# Designing a minibinder against a histidine kinase-like protein from Actinomycetes

## The target and its site

The target is a histidine kinase-like protein from Actinomycetes, and the sequence shown may be one domain of it. All structures and binding outcomes described here are the output of computational prediction, not of laboratory measurement.

Target sequence: MPVVRFGFSPAPVHVRTARLVASSVAQQAPLPGELLSEVRQATGEACSRAVVRHRRFGISDLVRMQLTIGAHFVAEVADFAPVTSTQLRDVSPDPADLTTQTADDDTLTEEVALTLLAGLVTDLQVIEAPDGIGSIVRMSWPL

The site combines an exposed strand, V3 to F8, with a neighbouring helix that presents H14, T17, L20, V21, S24, V25, Q27 and Q28. V4, F6, F8, L20, V21 and V25 give it a largely hydrophobic surface. R5 and R64 add positive charge, and Q27 and Q28 add polar groups at one end of the helix.

The binder is a 67-residue minibinder.

Starting design: SEEEIEELEKGLTPGEKERVRPIREVMEFIKEHHKDDPKALEKLDKLFKELIRLMRGGAISFEVELN

A model of the two together, with the target as the first chain:
Amino acid sequence: MPVVRFGFSPAPVHVRTARLVASSVAQQAPLPGELLSEVRQATGEACSRAVVRHRRFGISDLVRMQLTIGAHFVAEVADFAPVTSTQLRDVSPDPADLTTQTADDDTLTEEVALTLLAGLVTDLQVIEAPDGIGSIVRMSWPL
Amino acid sequence: SEEEIEELEKGLTPGEKERVRPIREVMEFIKEHHKDDPKALEKLDKLFKELIRLMRGGAISFEVELN
């Protein structure tokens, strides 16, 4: 079962490289052309989100991408930023509690990116590290 | 080009050659889909050169398991 692990410095210029690596590896899988287009776009969005998260929190560690060809084509993009959006999601809207409406622009941008990904990829999971540091965006396409 | 790739590989330290090995394995895996397409192979050779340069600069890493 082929596994490719690709790490890249968190800079926008490397997202293009990561996207090219992901789409080139995916061409070895029996994916229809429409799904190959989804792989291209979704891996780009996931990698861009990871770069934004590393830059937001000053993290110079590599963003990690893992590509697996098995019963599914699986792309996983890991970042090492603190998981802070979970606390915002746990707060139920309360008209008297302004903290639910004070999420900063970066948090809203990251949530929009996940919404875009959910529209691009039917099988999308966001897996947060139990220690609160790092998350994985897992995207899966049936072969 | 193939000549440029050979020059890059000649200049690698033994440690860099070890890190190029997984990059080469991925490139050979990817090229199988395009074996009859010279333009695609030329673009993949350019990608290979770029990946070597990025690896030497510490900007990327590769690990592979191709069974």

Its residues 59 to 65 form a strand that pairs with the target strand through backbone hydrogen bonds: A59 with S9, S61 with G7, E63 with R5 and E65 with V3. Between these, I60, F62 and V64 point side chains at V4, F6, F8 and V21. Binder helix 2 brings V26, F29, I30 and H34 to the target, and helix 3 brings L47 to L20.

## The binder strand

The first mutant carries L54H/F62I/L66V. In the starting design, F62 sits against V4, F6 and V21, L66 covers P2 in the loop after the strand, and L54 on helix 3 only grazes H14 and T17. What follows for predicted binding is a large impairment, and the starting design remains the working design. The model settles on no reliable placement, so there are no new contacts to read, and the three substitutions cannot be separated.

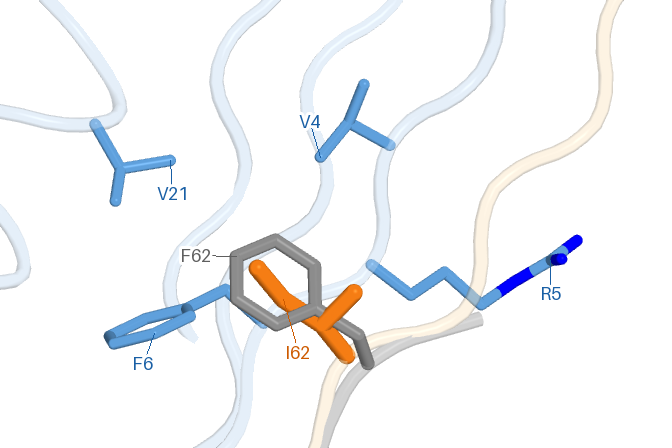
Close-up of F62I, with the old side chain in gray, the new one in orange and target residues V4, R5, F6 and V21 in blue. Throughout, dashed lines are the polar contacts of just the one model drawn; some don't hold up in repeat predictions, and the text doesn't count them.

The next mutant is E63D, a single substitution in mid-strand, where E63 pairs with R5 through its backbone alone. So, E63D versus the working design: the mutant is predicted to bind tighter, and it becomes the new working design. D63 keeps the backbone pairing and adds a salt bridge with R5. The shorter acid probably places its negative charge better for this arginine.

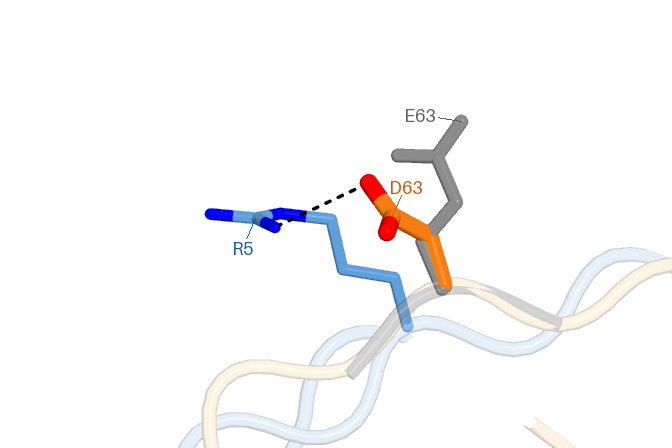
Close-up of E63D beside target residue R5.

## Helix 2 and the loop before the strand

It is through F29Y/A59T/D63E that the binder is modified next. F29 packs against P2, Q28 and I69, A59 holds its backbone hydrogen bond with S9, and D63 has its pairing and salt bridge with R5. The predicted affinity for the target falls sharply, and the working design stands. The binder shifts on the target: Y29 now meets R16 and L20, T59 meets M1, and E63 packs on R5 while forming a salt bridge with R64. The backbone pairings of residues 59 and 63 are gone, as are the hydrogen bonds from I30 to Q28, H34 to Q27 and S61 to R64. This loss of polar contacts likely contributes, though no single substitution can be blamed.

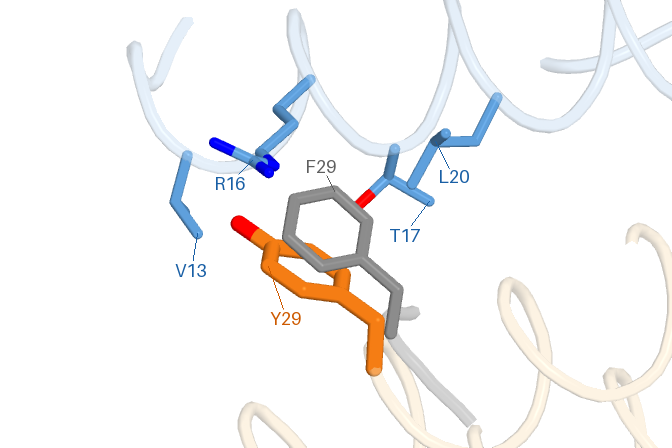
Close-up of F29Y, with the old binder laid onto the new pose and target residues V13, R16, T17 and L20 shown.

The F29I/A59L/D63E mutant alters the same three positions, starting from the same contacts. Its binding is predicted to be far weaker than that of the working design, which is kept. No dependable arrangement emerges from the model, so the contacts offer no explanation. Isoleucine does lack the aromatic ring of F29, but the other two changes confound that reading.

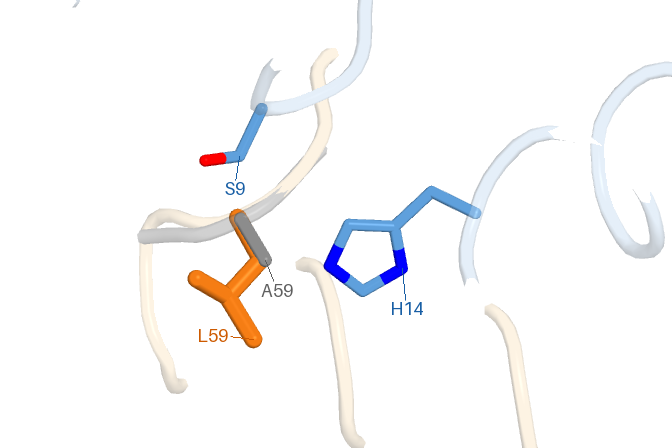
Close-up of A59L near target residues S9 and H14.

## The strand's contact with F6 and F8

The binder is changed by I60V alone. I60 lies between F6 and F8 of the target. What follows for binding is, by prediction, a severe impairment, so the working design keeps I60. V60 still reaches F6 but no longer F8, and the whole pose moves. Valine's smaller side chain probably fills this hydrophobic spot less well, although the size of the drop exceeds what one lost contact readily explains.

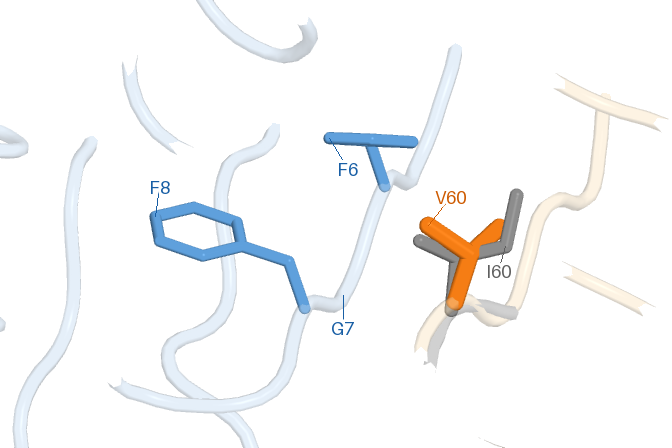
Close-up of I60V with target residues F6, G7 and F8.

## The faces of helices 2 and 3

The next mutant combines H33A/L51M/E65N. H33 packs on Q27 and hydrogen-bonds to its backbone, L51 makes slight contact with F6 and T17, and E65 pairs with V3 and forms a salt bridge with R5. So, this mutant versus the working design: it is predicted to bind more weakly, and it is set aside. A33 turns to Q28, M51 makes only slight contact with T17 and V21, and N65 keeps the pairing with V3 without the salt bridge. The backbone hydrogen bond from I30 to Q28 also disappears. Fewer polar contacts may explain the loss, but the substitutions are not resolved from one another.

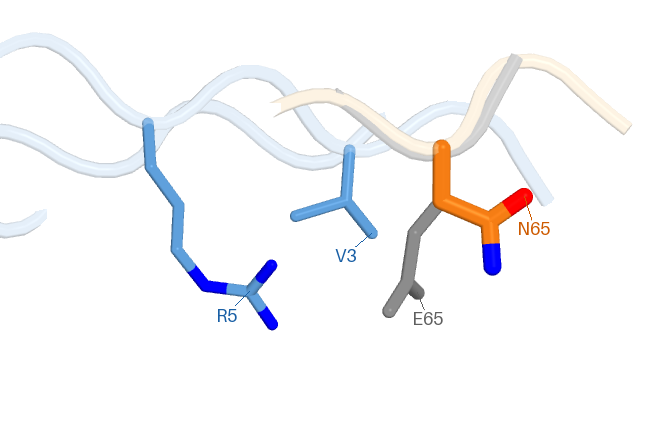
Close-up of E65N with target residues V3 and R5.

It is through I30L that the binder is modified now. I30 packs on S24 and V25 and makes a backbone hydrogen bond to Q28. The predicted affinity holds steady, and the working design is unchanged. L30 retains all of these contacts and adds packing on Q28. Elsewhere, L51, L54 and A59 gain contacts with V21, T17 and H14, while H34 loses Q27, I60 loses F8 and S61 loses R64. The two side chains are equal in size and both hydrophobic, which fits the small effect.

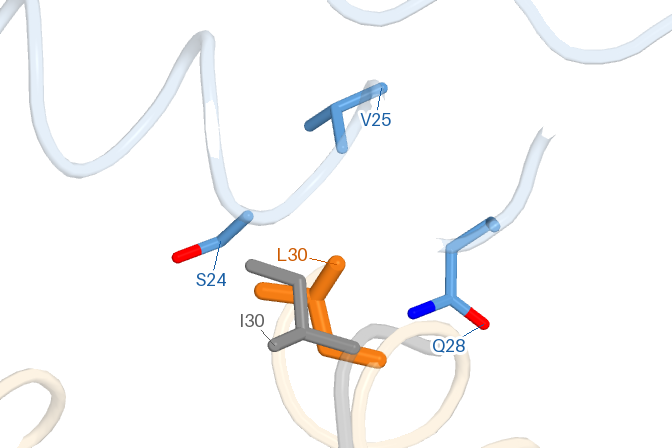
Close-up of I30L with target residues S24, V25 and Q28.

## Two aromatic positions, on the strand and on helix 2

The mutant assessed here is F62Y, which adds a single hydroxyl to the side chain resting on V4, F6 and V21. Its binding is predicted to be far weaker than that of the working design, which retains F62. The model gives no trustworthy pose. A likely reason is that the polar hydroxyl is poorly suited to such hydrophobic surroundings.

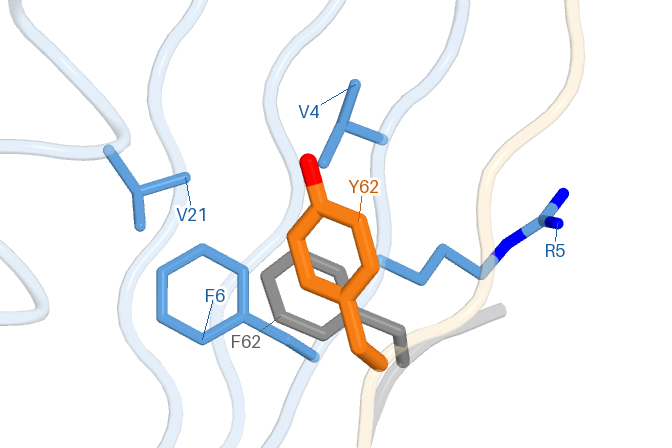
Close-up of F62Y with target residues V4, R5, F6 and V21.

The binder is changed by F29V/L47I/D63E. F29 covers P2, Q28 and I69, L47 packs on L20, and D63 pairs with R5 and holds its salt bridge. What follows for predicted binding is a large impairment, and the working design carries on. Again the complex cannot be placed with confidence. Valine is much smaller than phenylalanine, but L47I and D63E may matter just as much.

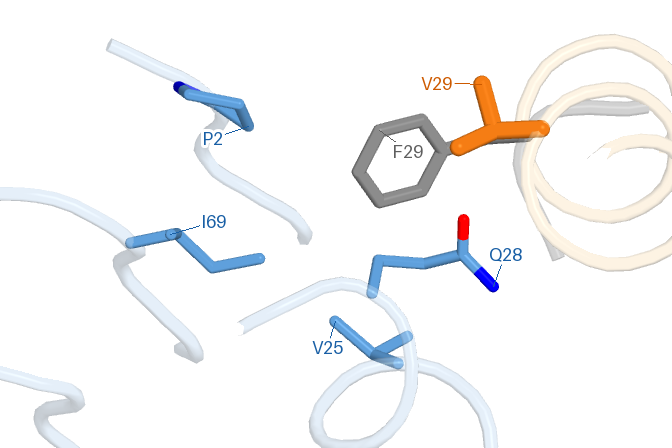
Close-up of F29V, laid onto the earlier design's pose, with target residues P2, V25, Q28 and I69.

The next mutant is F29L/D63Q/V64K, which adds a change at V64, the residue that packs on V4. So, this mutant versus the working design: it is predicted to bind far more weakly, and it is not adopted. No interpretable contacts result. D63Q removes a negative charge facing R5 and V64K puts a positive charge near V4, so several causes are plausible at once.

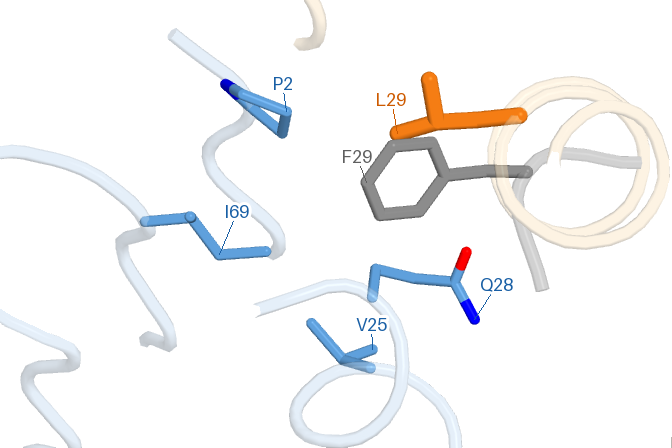
Close-up of F29L with target residues P2, V25, Q28 and I69.

It is through E32P/H34L/L51M that the binder is modified next. E32 lies close to Q28 with little real contact, H34 hydrogen-bonds to Q27, and L51 lightly meets F6 and T17. The predicted affinity falls steeply, and the working design stays in place. P32 and L34 hold no lasting contact with the target, M51 makes marginal contact with T17 and V21, and I30 gains packing on Q28. Proline tends to disrupt helices, which may be the main problem here, but the trio does not isolate it.

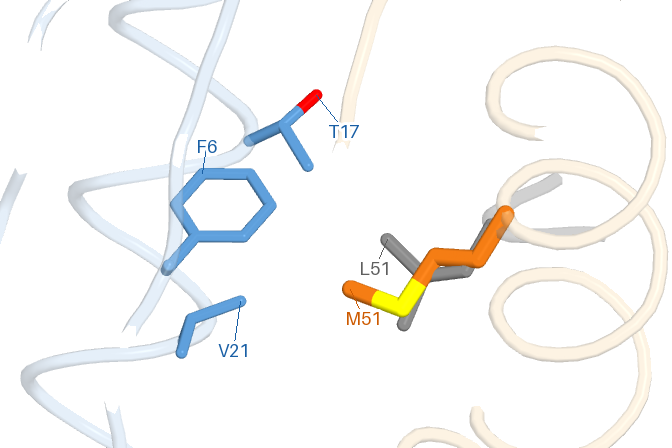
Close-up of L51M with target residues F6, T17 and V21.

The F29H mutant tests position 29 on its own, replacing the ring that packs on P2, Q28 and I69. Its binding is predicted to be far weaker than that of the working design, so F29 remains. The model finds no secure pose. Histidine is smaller and more polar than phenylalanine, which probably suits this contact poorly.

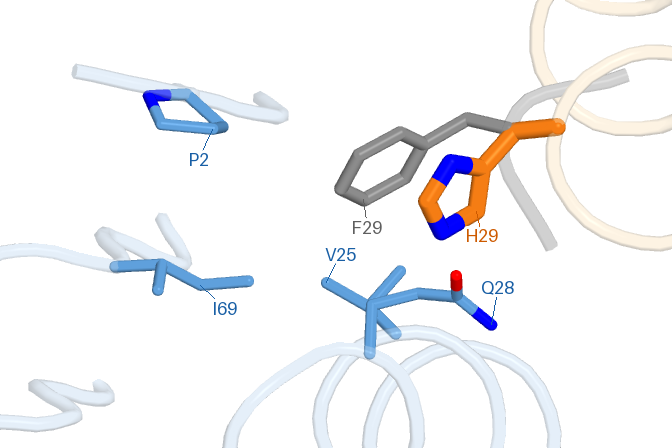
Close-up of F29H, laid onto the earlier design's pose, with target residues P2, V25, Q28 and I69.

## The end of the strand

The binder is changed by L66H, at the loop residue that packs on P2. What follows for binding is a predicted impairment, and L66 is kept. H66 has only a faint contact with P2, and V64 loses its packing on V4. Exchanging a hydrophobic side chain for a more polar one likely weakens this edge.

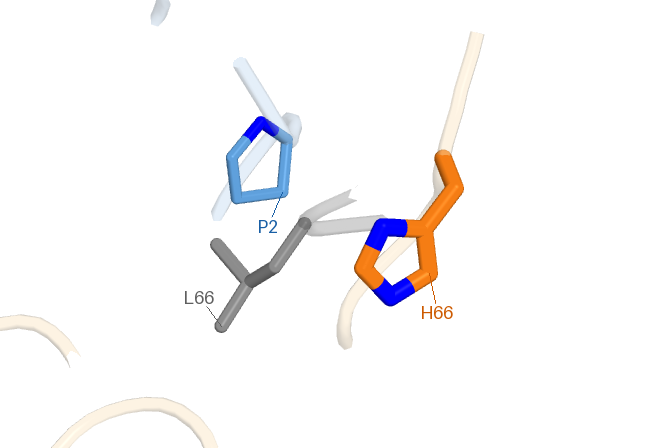
Close-up of L66H, with the old binder laid onto the new pose and target residue P2 shown.

The next mutant is E65M, at the residue that pairs with V3 and forms a salt bridge with R5. So, E65M versus the working design: the two are predicted to bind about equally, and the working design does not change. M65 keeps the backbone pairing but loses the salt bridge. L51 gains V21, A59 gains H14, and S61 loses its hydrogen bond to R64. The charge at position 65 therefore seems dispensable, perhaps because the backbone does the essential work.

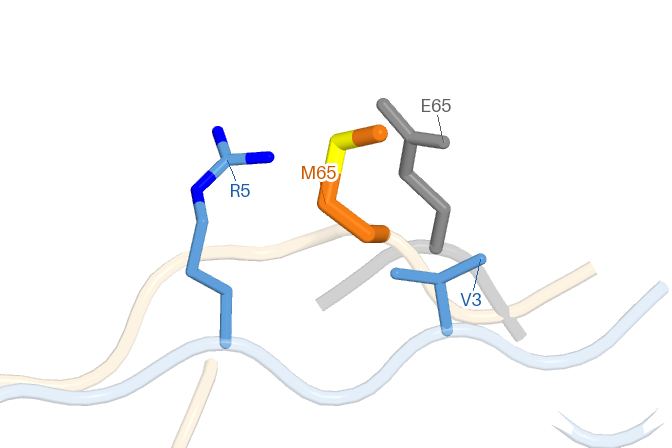
Close-up of E65M with target residues V3 and R5.

## Helix 2 and the strand together

It is through F29W/A59K/I60V that the binder is modified now. F29 packs on P2, Q28 and I69, A59 pairs with S9, and I60 touches F6 and F8. The predicted affinity drops greatly, and the working design holds. No pose is firm enough to interpret. I60V is already predicted to be costly alone, so this result says little about tryptophan at position 29.

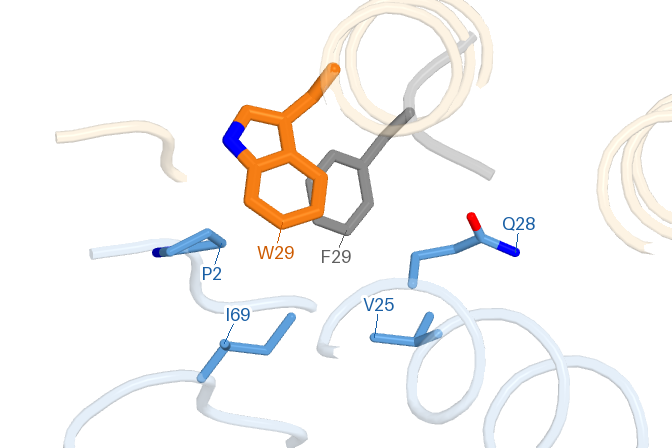
Close-up of F29W with target residues P2, V25, Q28 and I69.

The A59W mutant puts a large aromatic side chain where A59 pairs with S9. Its binding is predicted to be on par with that of the working design, which is retained. W59 keeps the pairing and adds packing on S9 and H14, and L51 gains V21. In exchange, S61 loses R64 and D63 loses its salt bridge with R5. These gains and losses may roughly cancel.

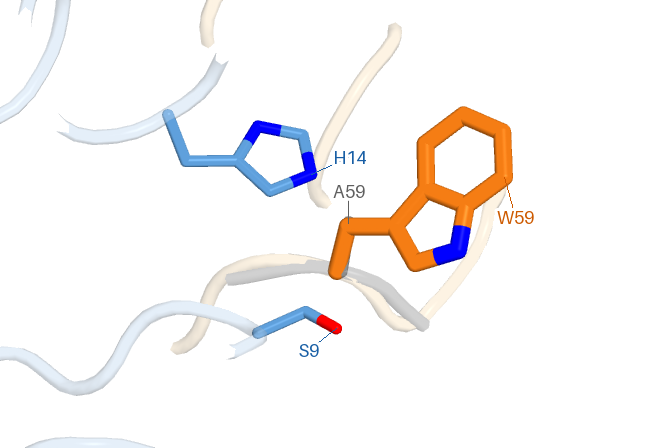
Close-up of A59W with target residues S9 and H14.

The binder is changed by F29W/S61T/E65N. F29 packs on P2, Q28 and I69, S61 pairs with G7 and hydrogen-bonds to R64, and E65 pairs with V3 and bridges to R5. What follows for binding is a predicted enhancement, and this mutant becomes the working design. W29 keeps all of F29's contacts, adds V25 and makes a backbone hydrogen bond to Q28. T61 and N65 keep their backbone pairings, and T61 also packs on G7. On helix 3, L47 and L51 gain V21 and L54 gains T17, while I30 loses V25 and its hydrogen bond to Q28, and I60 loses F6. The larger aromatic surface of tryptophan is a plausible contributor, but the three substitutions are not separated.

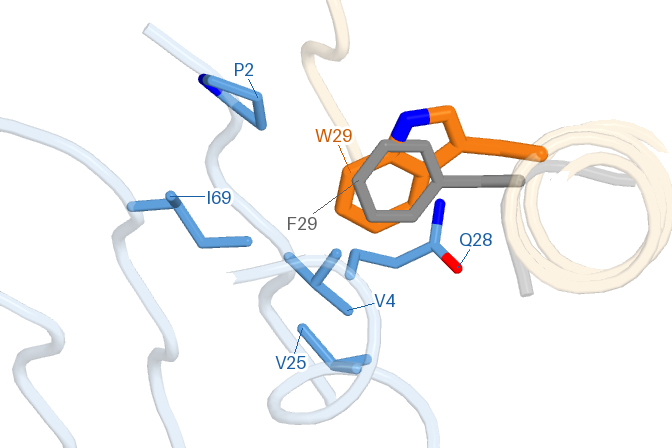
Close-up of F29W with target residues P2, V4, V25, Q28 and I69.

## The overall best design

This F29W/S61T/E65N mutant, which also carries E63D, is the best design overall and is predicted to bind better than the starting design.

Final design: SEEEIEELEKGLTPGEKERVRPIREVMEWIKEHHKDDPKALEKLDKLFKELIRLMRGGAITFDVNLN

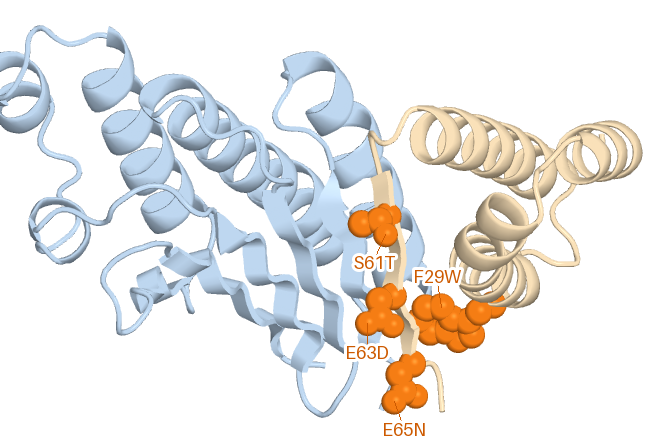
The whole final complex, with the target in pale blue, the binder in pale orange and the side chains that differ from the start as orange spheres.

## What this target wants from a binder

The predictions favor a binder strand that pairs with V3 to S9 while hydrophobic side chains cover the surface beside it. Position 62 wants phenylalanine, since even an added hydroxyl is predicted to be very costly. Position 60 wants isoleucine rather than valine. Position 66 favors leucine over histidine, although L66 is not among the contacts of the final design.

Position 29 on helix 2 calls for a large aromatic side chain over P2, Q28 and I69. Histidine alone is predicted to fail there, and tryptophan appears in the best design, though also in a losing combination. The smaller aliphatic residues and tyrosine lose only in company, so the case against them is weaker.

At position 63, aspartate is favored over glutamate opposite R5, although its salt bridge does not appear in the final interface. Some positions are forgiving: 30 accepts isoleucine or leucine, 59 accepts alanine or tryptophan, and 65 does not need its charge as long as the backbone pairing with V3 remains.

The changes to avoid are polar groups in the hydrophobic contacts and lost bulk at position 60. Proline in helix 2 and lysine at position 64 are also suspect, but both were tried only alongside other changes. Whether any of these designs truly binds is unknown.